Target, a glutaredoxin family protein from Chloroflexota: MMQVTLYSKPGCMLCDELKAILTELQAELDELELTINERNIEADAEDFARYRYLIPVLDLEEGGLLYPPHTWATVRNALIAAHRQAS

Starting binder, a nanobody (VHH): QVQLVESGGGSVQAGGSLRLSCAASGQTDDILTMGWFRQAPGKEREGVAALLIYYGITYYADSVKGRFTVSLDNAKNTVYLQMNSLKPEDTALYYCAAAHAAYAPGLTEGYYDYWGQGTQVTVSA

The predicted pose of the binder on its target:
Amino acid sequence: MMQVTLYSKPGCMLCDELKAILTELQAELDELELTINERNIEADAEDFARYRYLIPVLDLEEGGLLYPPHTWATVRNALIAAHRQAS
Amino acid sequence: QVQLVESGGGSVQAGGSLRLSCAASGQTDDILTMGWFRQAPGKEREGVAALLIYYGITYYADSVKGRFTVSLDNAKNTVYLQMNSLKPEDTALYYCAAAHAAYAPGLTEGYYDYWGQGTQVTVSA
Repeated sequence: MMQVTLYSKPGCMLCDELKAILTELQAELDELELTINERNIEADAEDFARYRYLIPVLDLEEGGLLYPPHTWATVRNALIAAHRQAS
Repeated sequence: QVQLVESGGGSVQAGGSLRLSCAASGQTDDILTMGWFRQAPGKEREGVAALLIYYGITYYADSVKGRFTVSLDNAKNTVYLQMNSLKPEDTALYYCAAAHAAYAPGLTEGYYDYWGQGTQVTVSA
């Protein structure tokens, strides 16, 4: 089971695009058993201070942080690399 | 698609300085991270420094913080590693790496798409 966190906010078009990429990859790479947790940075002062100019940010936990720009290919490679590192 | 060529390695006494260069050529427009790695004899390759190009953010391994500085010359598509206060423990083959993703802290080799052949740095006591 692999968990990732998407740091986002309401009305963020790029955040919606990354979420769509993640949802597609979740189905395609079912061996990862990917769980996507979404966090609204406006709900937490520390998150807002840290990510306000960086969203959407993908937190791969032990795999680190993936900053914009995001593409299907870069997100896919990051998920696979993070999974291999955790093995 | 992207070729990386390191240079600037050599031999130096402890306390000395060297500057490594990594010239990138090919389709470099969508490279978002440049990193430096090293492999000492009998050890695994480890991340040394990384630069997230668009954001200008740098990361360093604890063992080199305050001594090494990574920088970029956009006009020359060249990344530098300035190594000061060198120690014998810094002796290693140093590799340049590049990635299409902006990965933080950029010190994990599995995220990099392109690698140079390495340049040797030898620090004598």

The site combines a target strand (Gly63 to Tyr67), loop residues Leu54, Pro68 and Pro69, and a helix face running from Thr74 to Gln85. The binder's CDR3 pairs with the strand through backbone hydrogen bonds, Ala102 to target Tyr67 and Ala104 to target Leu65, while CDR1 and CDR2 pack around target Tyr67 to Pro69. Numbering is sequential along each chain, not by an antibody scheme.

All structures and outcomes here are predicted rather than measured. Every replacement is in the binder and is made on the working design, the best so far.

## Design 1: Tyr111→Lys

Tyr111 in CDR3 hydrogen-bonds to the backbone of target Gly63 and rests against Gly63, Ala78 and Ala81. With lysine there, the binder underperforms the start by a wide margin in silico. No reliable pose emerges, probably because a flexible, charged chain is a poor cover for this small, nonpolar patch.

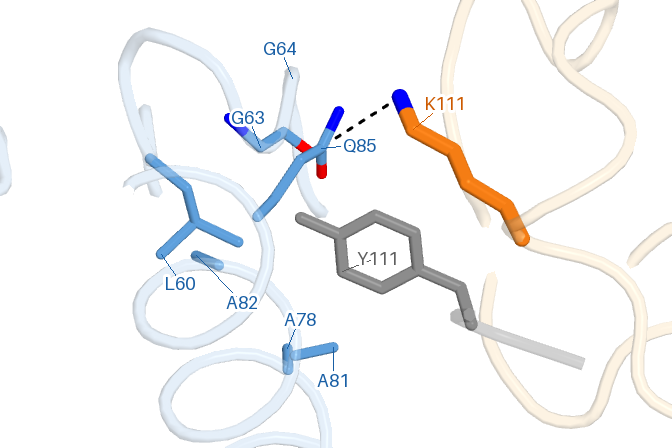
Tyr111→Lys, with the old side chain gray, the new one orange and target residues, including Gly63, Ala78 and Ala81, blue. Dashes in these pictures mark polar contacts in a single prediction; only those that persist from model to model count as bonds in the text.

## Design 2: Ala101→Gln/Ala102→Phe

Ala101 touches target Thr74, and Ala102 lies against its backbone partner, target Tyr67. The pair greatly underperforms in silico, leaving the binder's placement uncertain. Larger side chains may crowd the strand pairing, though either replacement could be responsible.

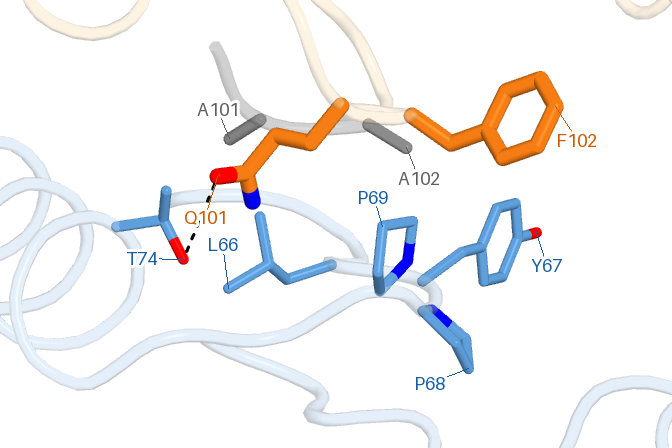
Ala101→Gln/Ala102→Phe beside target Tyr67, Pro69 and Thr74.

## Design 3: Tyr103→Ser/Tyr111→Ser

Tyr103 sits on target Leu66, while Tyr111 bridges the target's strand and helix. In silico, this design falls far short, underperforming the start without settling into a clear pose. Losing both rings plausibly removes too much packing surface.

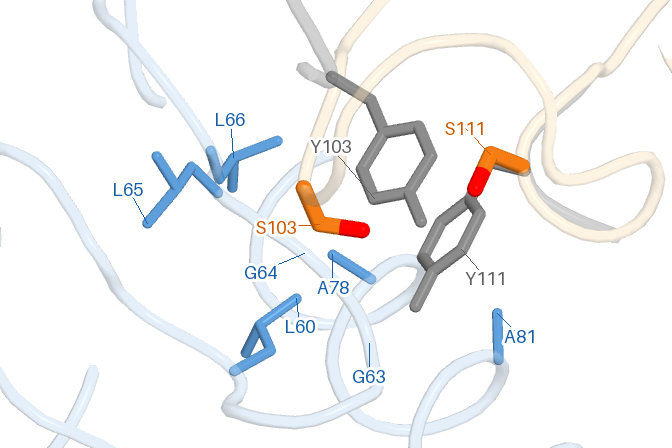
Tyr103→Ser/Tyr111→Ser, overlaid on the earlier pose, near target Gly63, Leu66 and Ala78.

## Design 4: Leu52→Asp

Leu52 in CDR2 leans on target Tyr67. Aspartate underperforms it heavily in silico. The complex cannot be modelled with confidence, perhaps because a short, charged group is costly to bury against an aromatic ring.

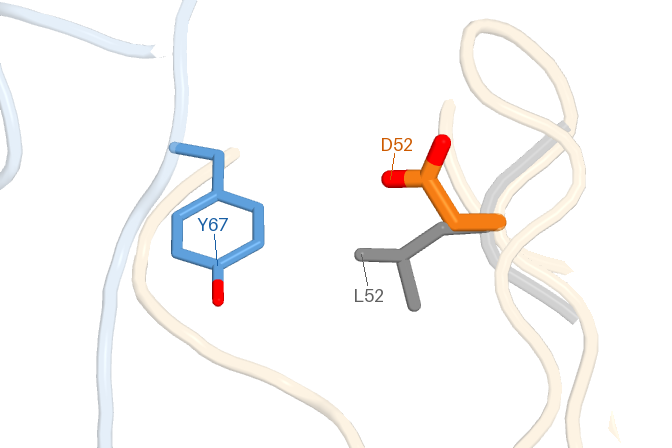
Leu52→Asp, overlaid on the earlier pose, next to target Tyr67.

## Design 5: Tyr59→Val/Ala102→Ile

Tyr59 in CDR2 only grazes target Tyr67, which Ala102 both touches and hydrogen-bonds. The result underperforms sharply in silico and has no dependable pose. Branched isoleucine may not fit beside the strand, but the loss of Tyr59 could also matter.

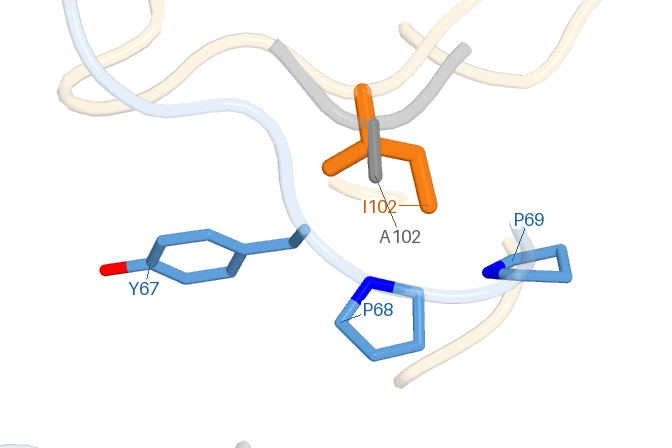
Ala102→Ile with target Tyr67, Pro68 and Pro69.

## Design 6: Tyr103→Ile

Tyr103 lies between the binder's two strand-pairing residues and contacts target Leu66. Isoleucine outperforms it by a large margin in silico, and this becomes the working design.

The new side chain still meets Leu66, so the contacts alone do not explain the gain. Isoleucine favors an extended backbone and may steady the pairing while fitting the leucine more snugly.

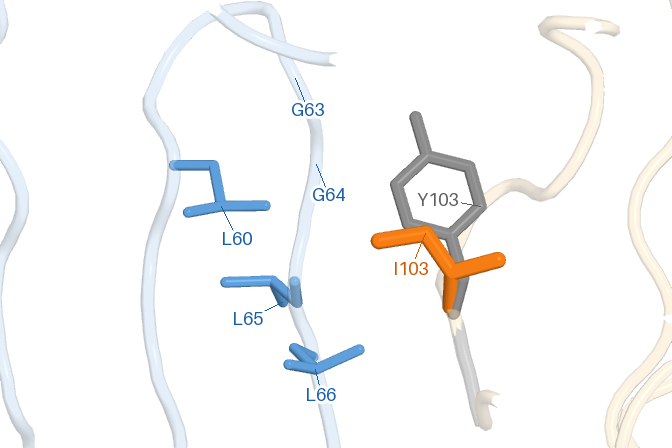
Tyr103→Ile against target Leu60 and Gly63 to Leu66.

## Design 7: Leu32→Pro/Ala104→Tyr

Leu32 in CDR1 touches target Pro69, and Ala104 makes the backbone bond to target Leu65. Together the replacements outperform design 6 in silico, and both are carried forward.

Tyr104 keeps the backbone bond. Pro32 makes no lasting contact, but binder Tyr54 now covers Pro69, which may compensate. Neither replacement can be credited alone.

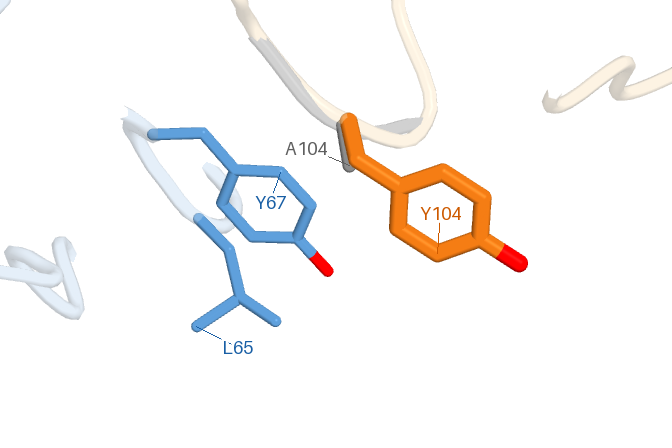
Ala104→Tyr near target Leu65 and Tyr67.

## Design 8: Ala99→Ser

Ala99 in CDR3 has no consistent contact with the target. Serine roughly matches the working design in silico and is not kept. It also stays clear of the target, which probably explains why the added hydroxyl matters so little.

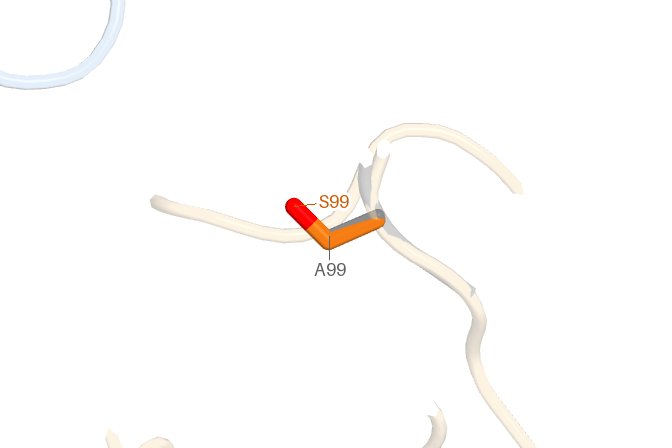
Ala99→Ser, with no target residue near enough to show.

## Design 9: His100→Thr

His100 in CDR3 just brushes target Thr74. In silico, the threonine version underperforms design 7. The same faint contact remains, so the interface offers no explanation; histidine may instead help shape the loop.

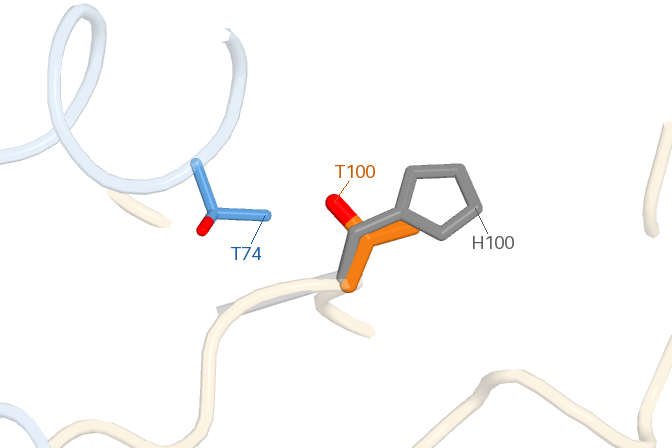
His100→Thr beside target Thr74.

## Design 10: Ala102→Ser/Tyr111→Glu

Ala102 pairs with target Tyr67, and Tyr111 covers target Gly63, Ala78 and Ala81. This combination strongly underperforms the working design in silico, with no trustworthy pose. A charge on the nonpolar patch is a likely cause, as in design 1, although serine may contribute.

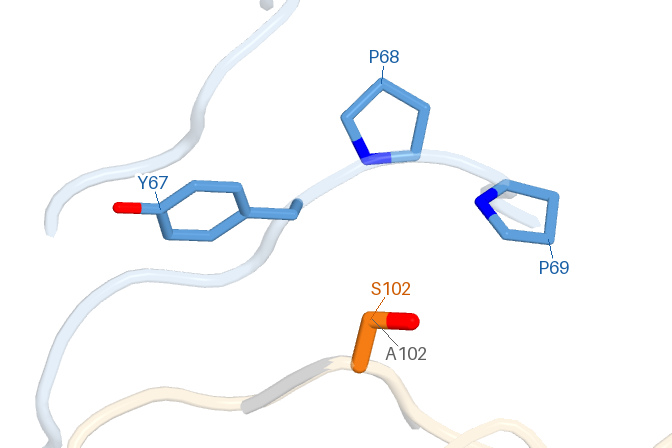
Ala102→Ser facing target Tyr67, Pro68 and Pro69.

## Design 11: Tyr55→His/Tyr104→Arg

Tyr55 in CDR2 nestles against target Leu54 and Tyr67 and hydrogen-bonds to the Pro68 backbone. Tyr104 pairs with target Leu65. The design underperforms severely in silico, and its docking is unresolved. Histidine may be too short to reproduce the tyrosine's contacts, but its effect cannot be separated from that of arginine.

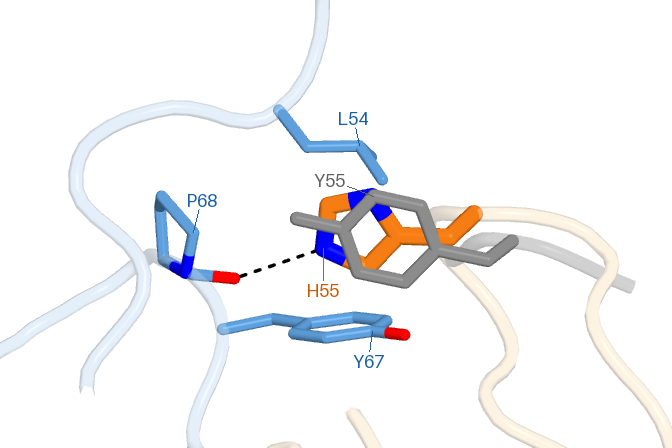
Tyr55→His among target Leu54, Tyr67 and Pro68.

## Design 12: His100→Thr/Ala102→Tyr

His100 lightly touches target Thr74, while Ala102 sits against target Tyr67. Replacing both gives a binder that greatly underperforms in silico and lacks a convincing pose. Thr100 alone costs less in design 9, so Tyr102 appears to add to the damage, probably through its bulk.

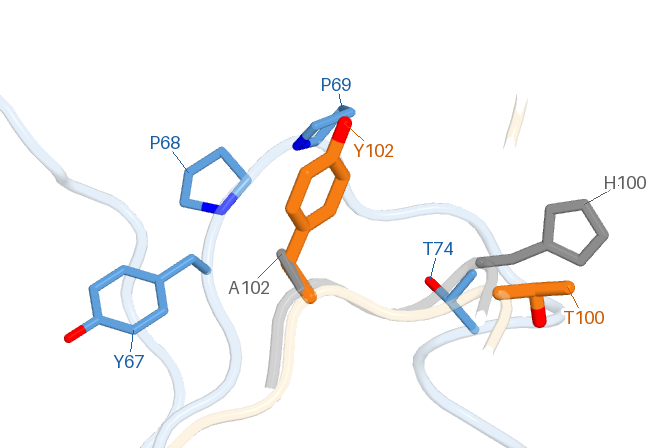
His100→Thr/Ala102→Tyr near target Tyr67, Pro69 and Thr74.

## Design 13: Tyr111→Asp

Tyr111 spans target Gly63 and the helix residues Ala78 and Ala81. Aspartate underperforms by a long way in silico, and no binding mode is clear. Like lysine and glutamate, it presumably brings charge to a surface better suited to nonpolar packing.

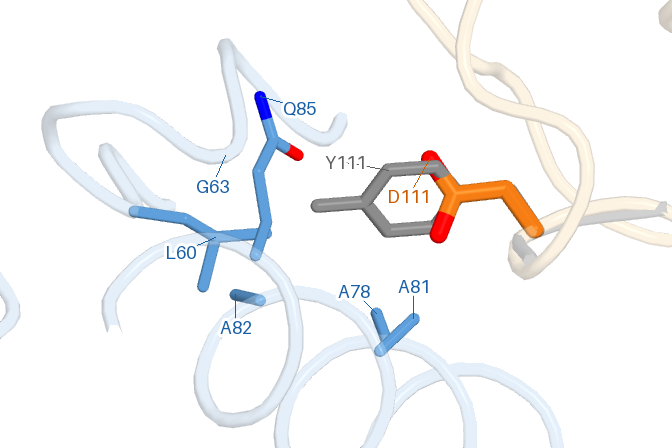
Tyr111→Asp, overlaid on the earlier pose, by target Gly63, Ala78 and Ala81.

## Design 14: Ile103→Tyr/Tyr111→Leu

Ile103 rests on target Leu66, and Tyr111 links target Gly63 to the helix. This design underperforms in silico, so design 7 stays.

Leu111 packs against target Asn77, Ala78 and Ala81. The restored Tyr103 takes over the Gly63 hydrogen bond and touches Gly63, Gly64 and Leu66, while binder Ala101 gains contact with target Thr74. Leucine seems better tolerated at 111 than charged residues, and the loss could simply reflect undoing design 6.

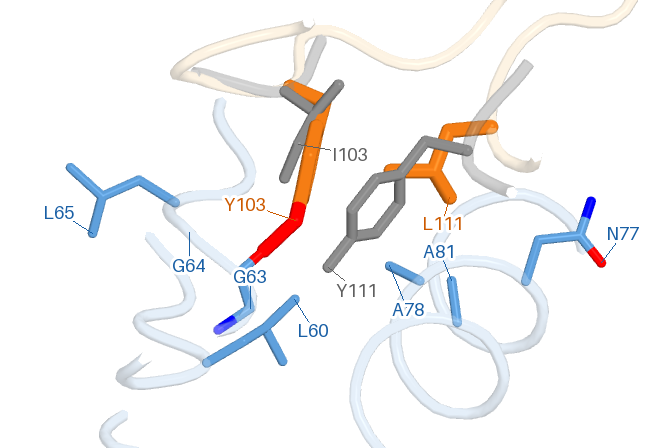
Ile103→Tyr/Tyr111→Leu with target Gly63, Gly64, Asn77, Ala78 and Ala81.

## Design 15: Pro32→Leu/Thr108→Gly

Pro32 has no stable target contact, whereas Thr108 in CDR3 hydrogen-bonds to target Gln85. The pair outperforms design 7 in silico and becomes the working design.

Leu32 returns to target Pro69, and binder Tyr54 leaves it. Gly108 makes no steady contact, but Tyr111 now bonds to Gln85. The gain may come from restored leucine packing, from glycine letting CDR3 settle, or from both.

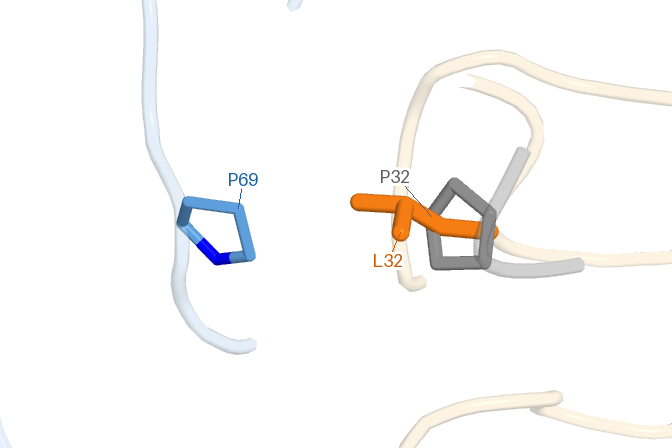
Pro32→Leu next to target Pro69.

## Design 16: Leu52→Tyr

Leu52 still lies against target Tyr67. In silico, tyrosine underperforms the working design by a large margin and yields no credible pose. Taken with the aspartate result, this suggests a need for a nonpolar side chain of moderate size.

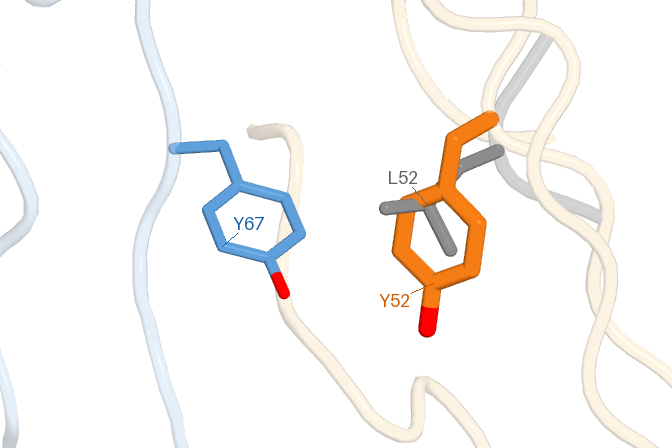
Leu52→Tyr beside target Tyr67.

## Design 17: His100→Ala

His100 makes only glancing contact with target Thr74. Alanine underperforms steeply in silico, leaving the pose in doubt. So slight a contact cannot account for this, but a role in supporting CDR3 would fit both this loss and the milder one with threonine.

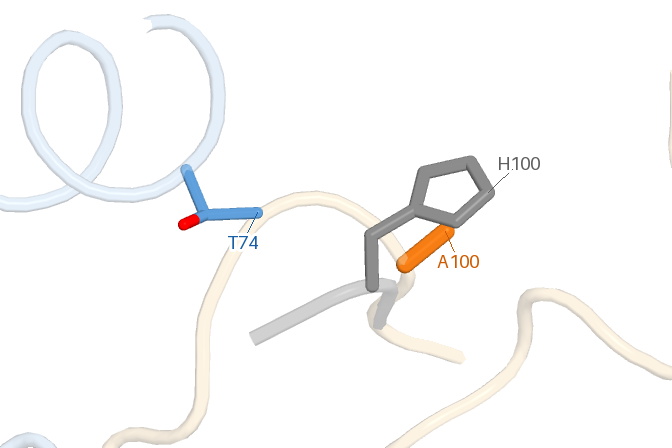
His100→Ala, overlaid on the earlier pose, near target Thr74.

## The resulting binder

The best overall is design 15: QVQLVESGGGSVQAGGSLRLSCAASGQTDDILTMGWFRQAPGKEREGVAALLIYYGITYYADSVKGRFTVSLDNAKNTVYLQMNSLKPEDTALYYCAAAHAAIYPGLGEGYYDYWGQGTQVTVSA

It differs from the start by Tyr103→Ile/Ala104→Tyr/Thr108→Gly and far outperforms it in silico, with a confidently predicted interface.

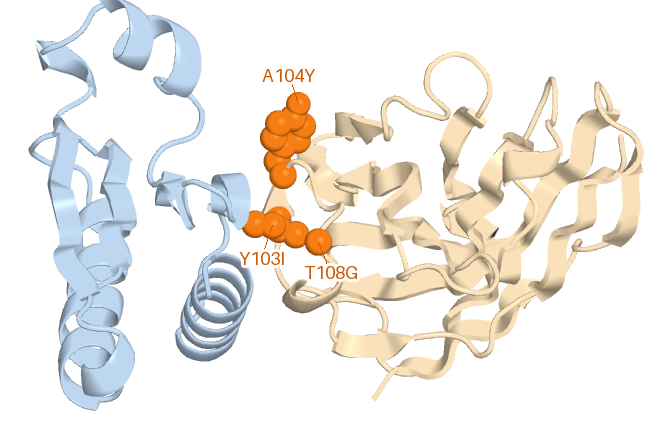
The whole final complex, with the target pale blue, the binder pale orange and side chains that differ from the start as orange spheres.

## What this target wants

The predictions favor a CDR3 that pairs with the target strand through the backbones of binder positions 102 and 104. Alanine suits 102, while 104 accepts tyrosine. Between them, isoleucine at 103 against target Leu66 is the one gain traced to a single replacement.

Around this core, they favor binder Tyr111, which covers target Ala78 and Ala81 and hydrogen-bonds to Gly63 and Gln85. Binder Leu52 and Tyr55 supply nonpolar packing on target Tyr67, with Tyr55 also bonding to the Pro68 backbone. Leu32 on target Pro69 and Ala101 on target Thr74 complete the interface, and His100 is best retained despite its minimal contact.

The predictions argue against charge at 111, an acidic or large aromatic residue at 52, and smaller residues at 100. Bulk at 102 also looks unfavorable, although that position is only ever changed alongside another.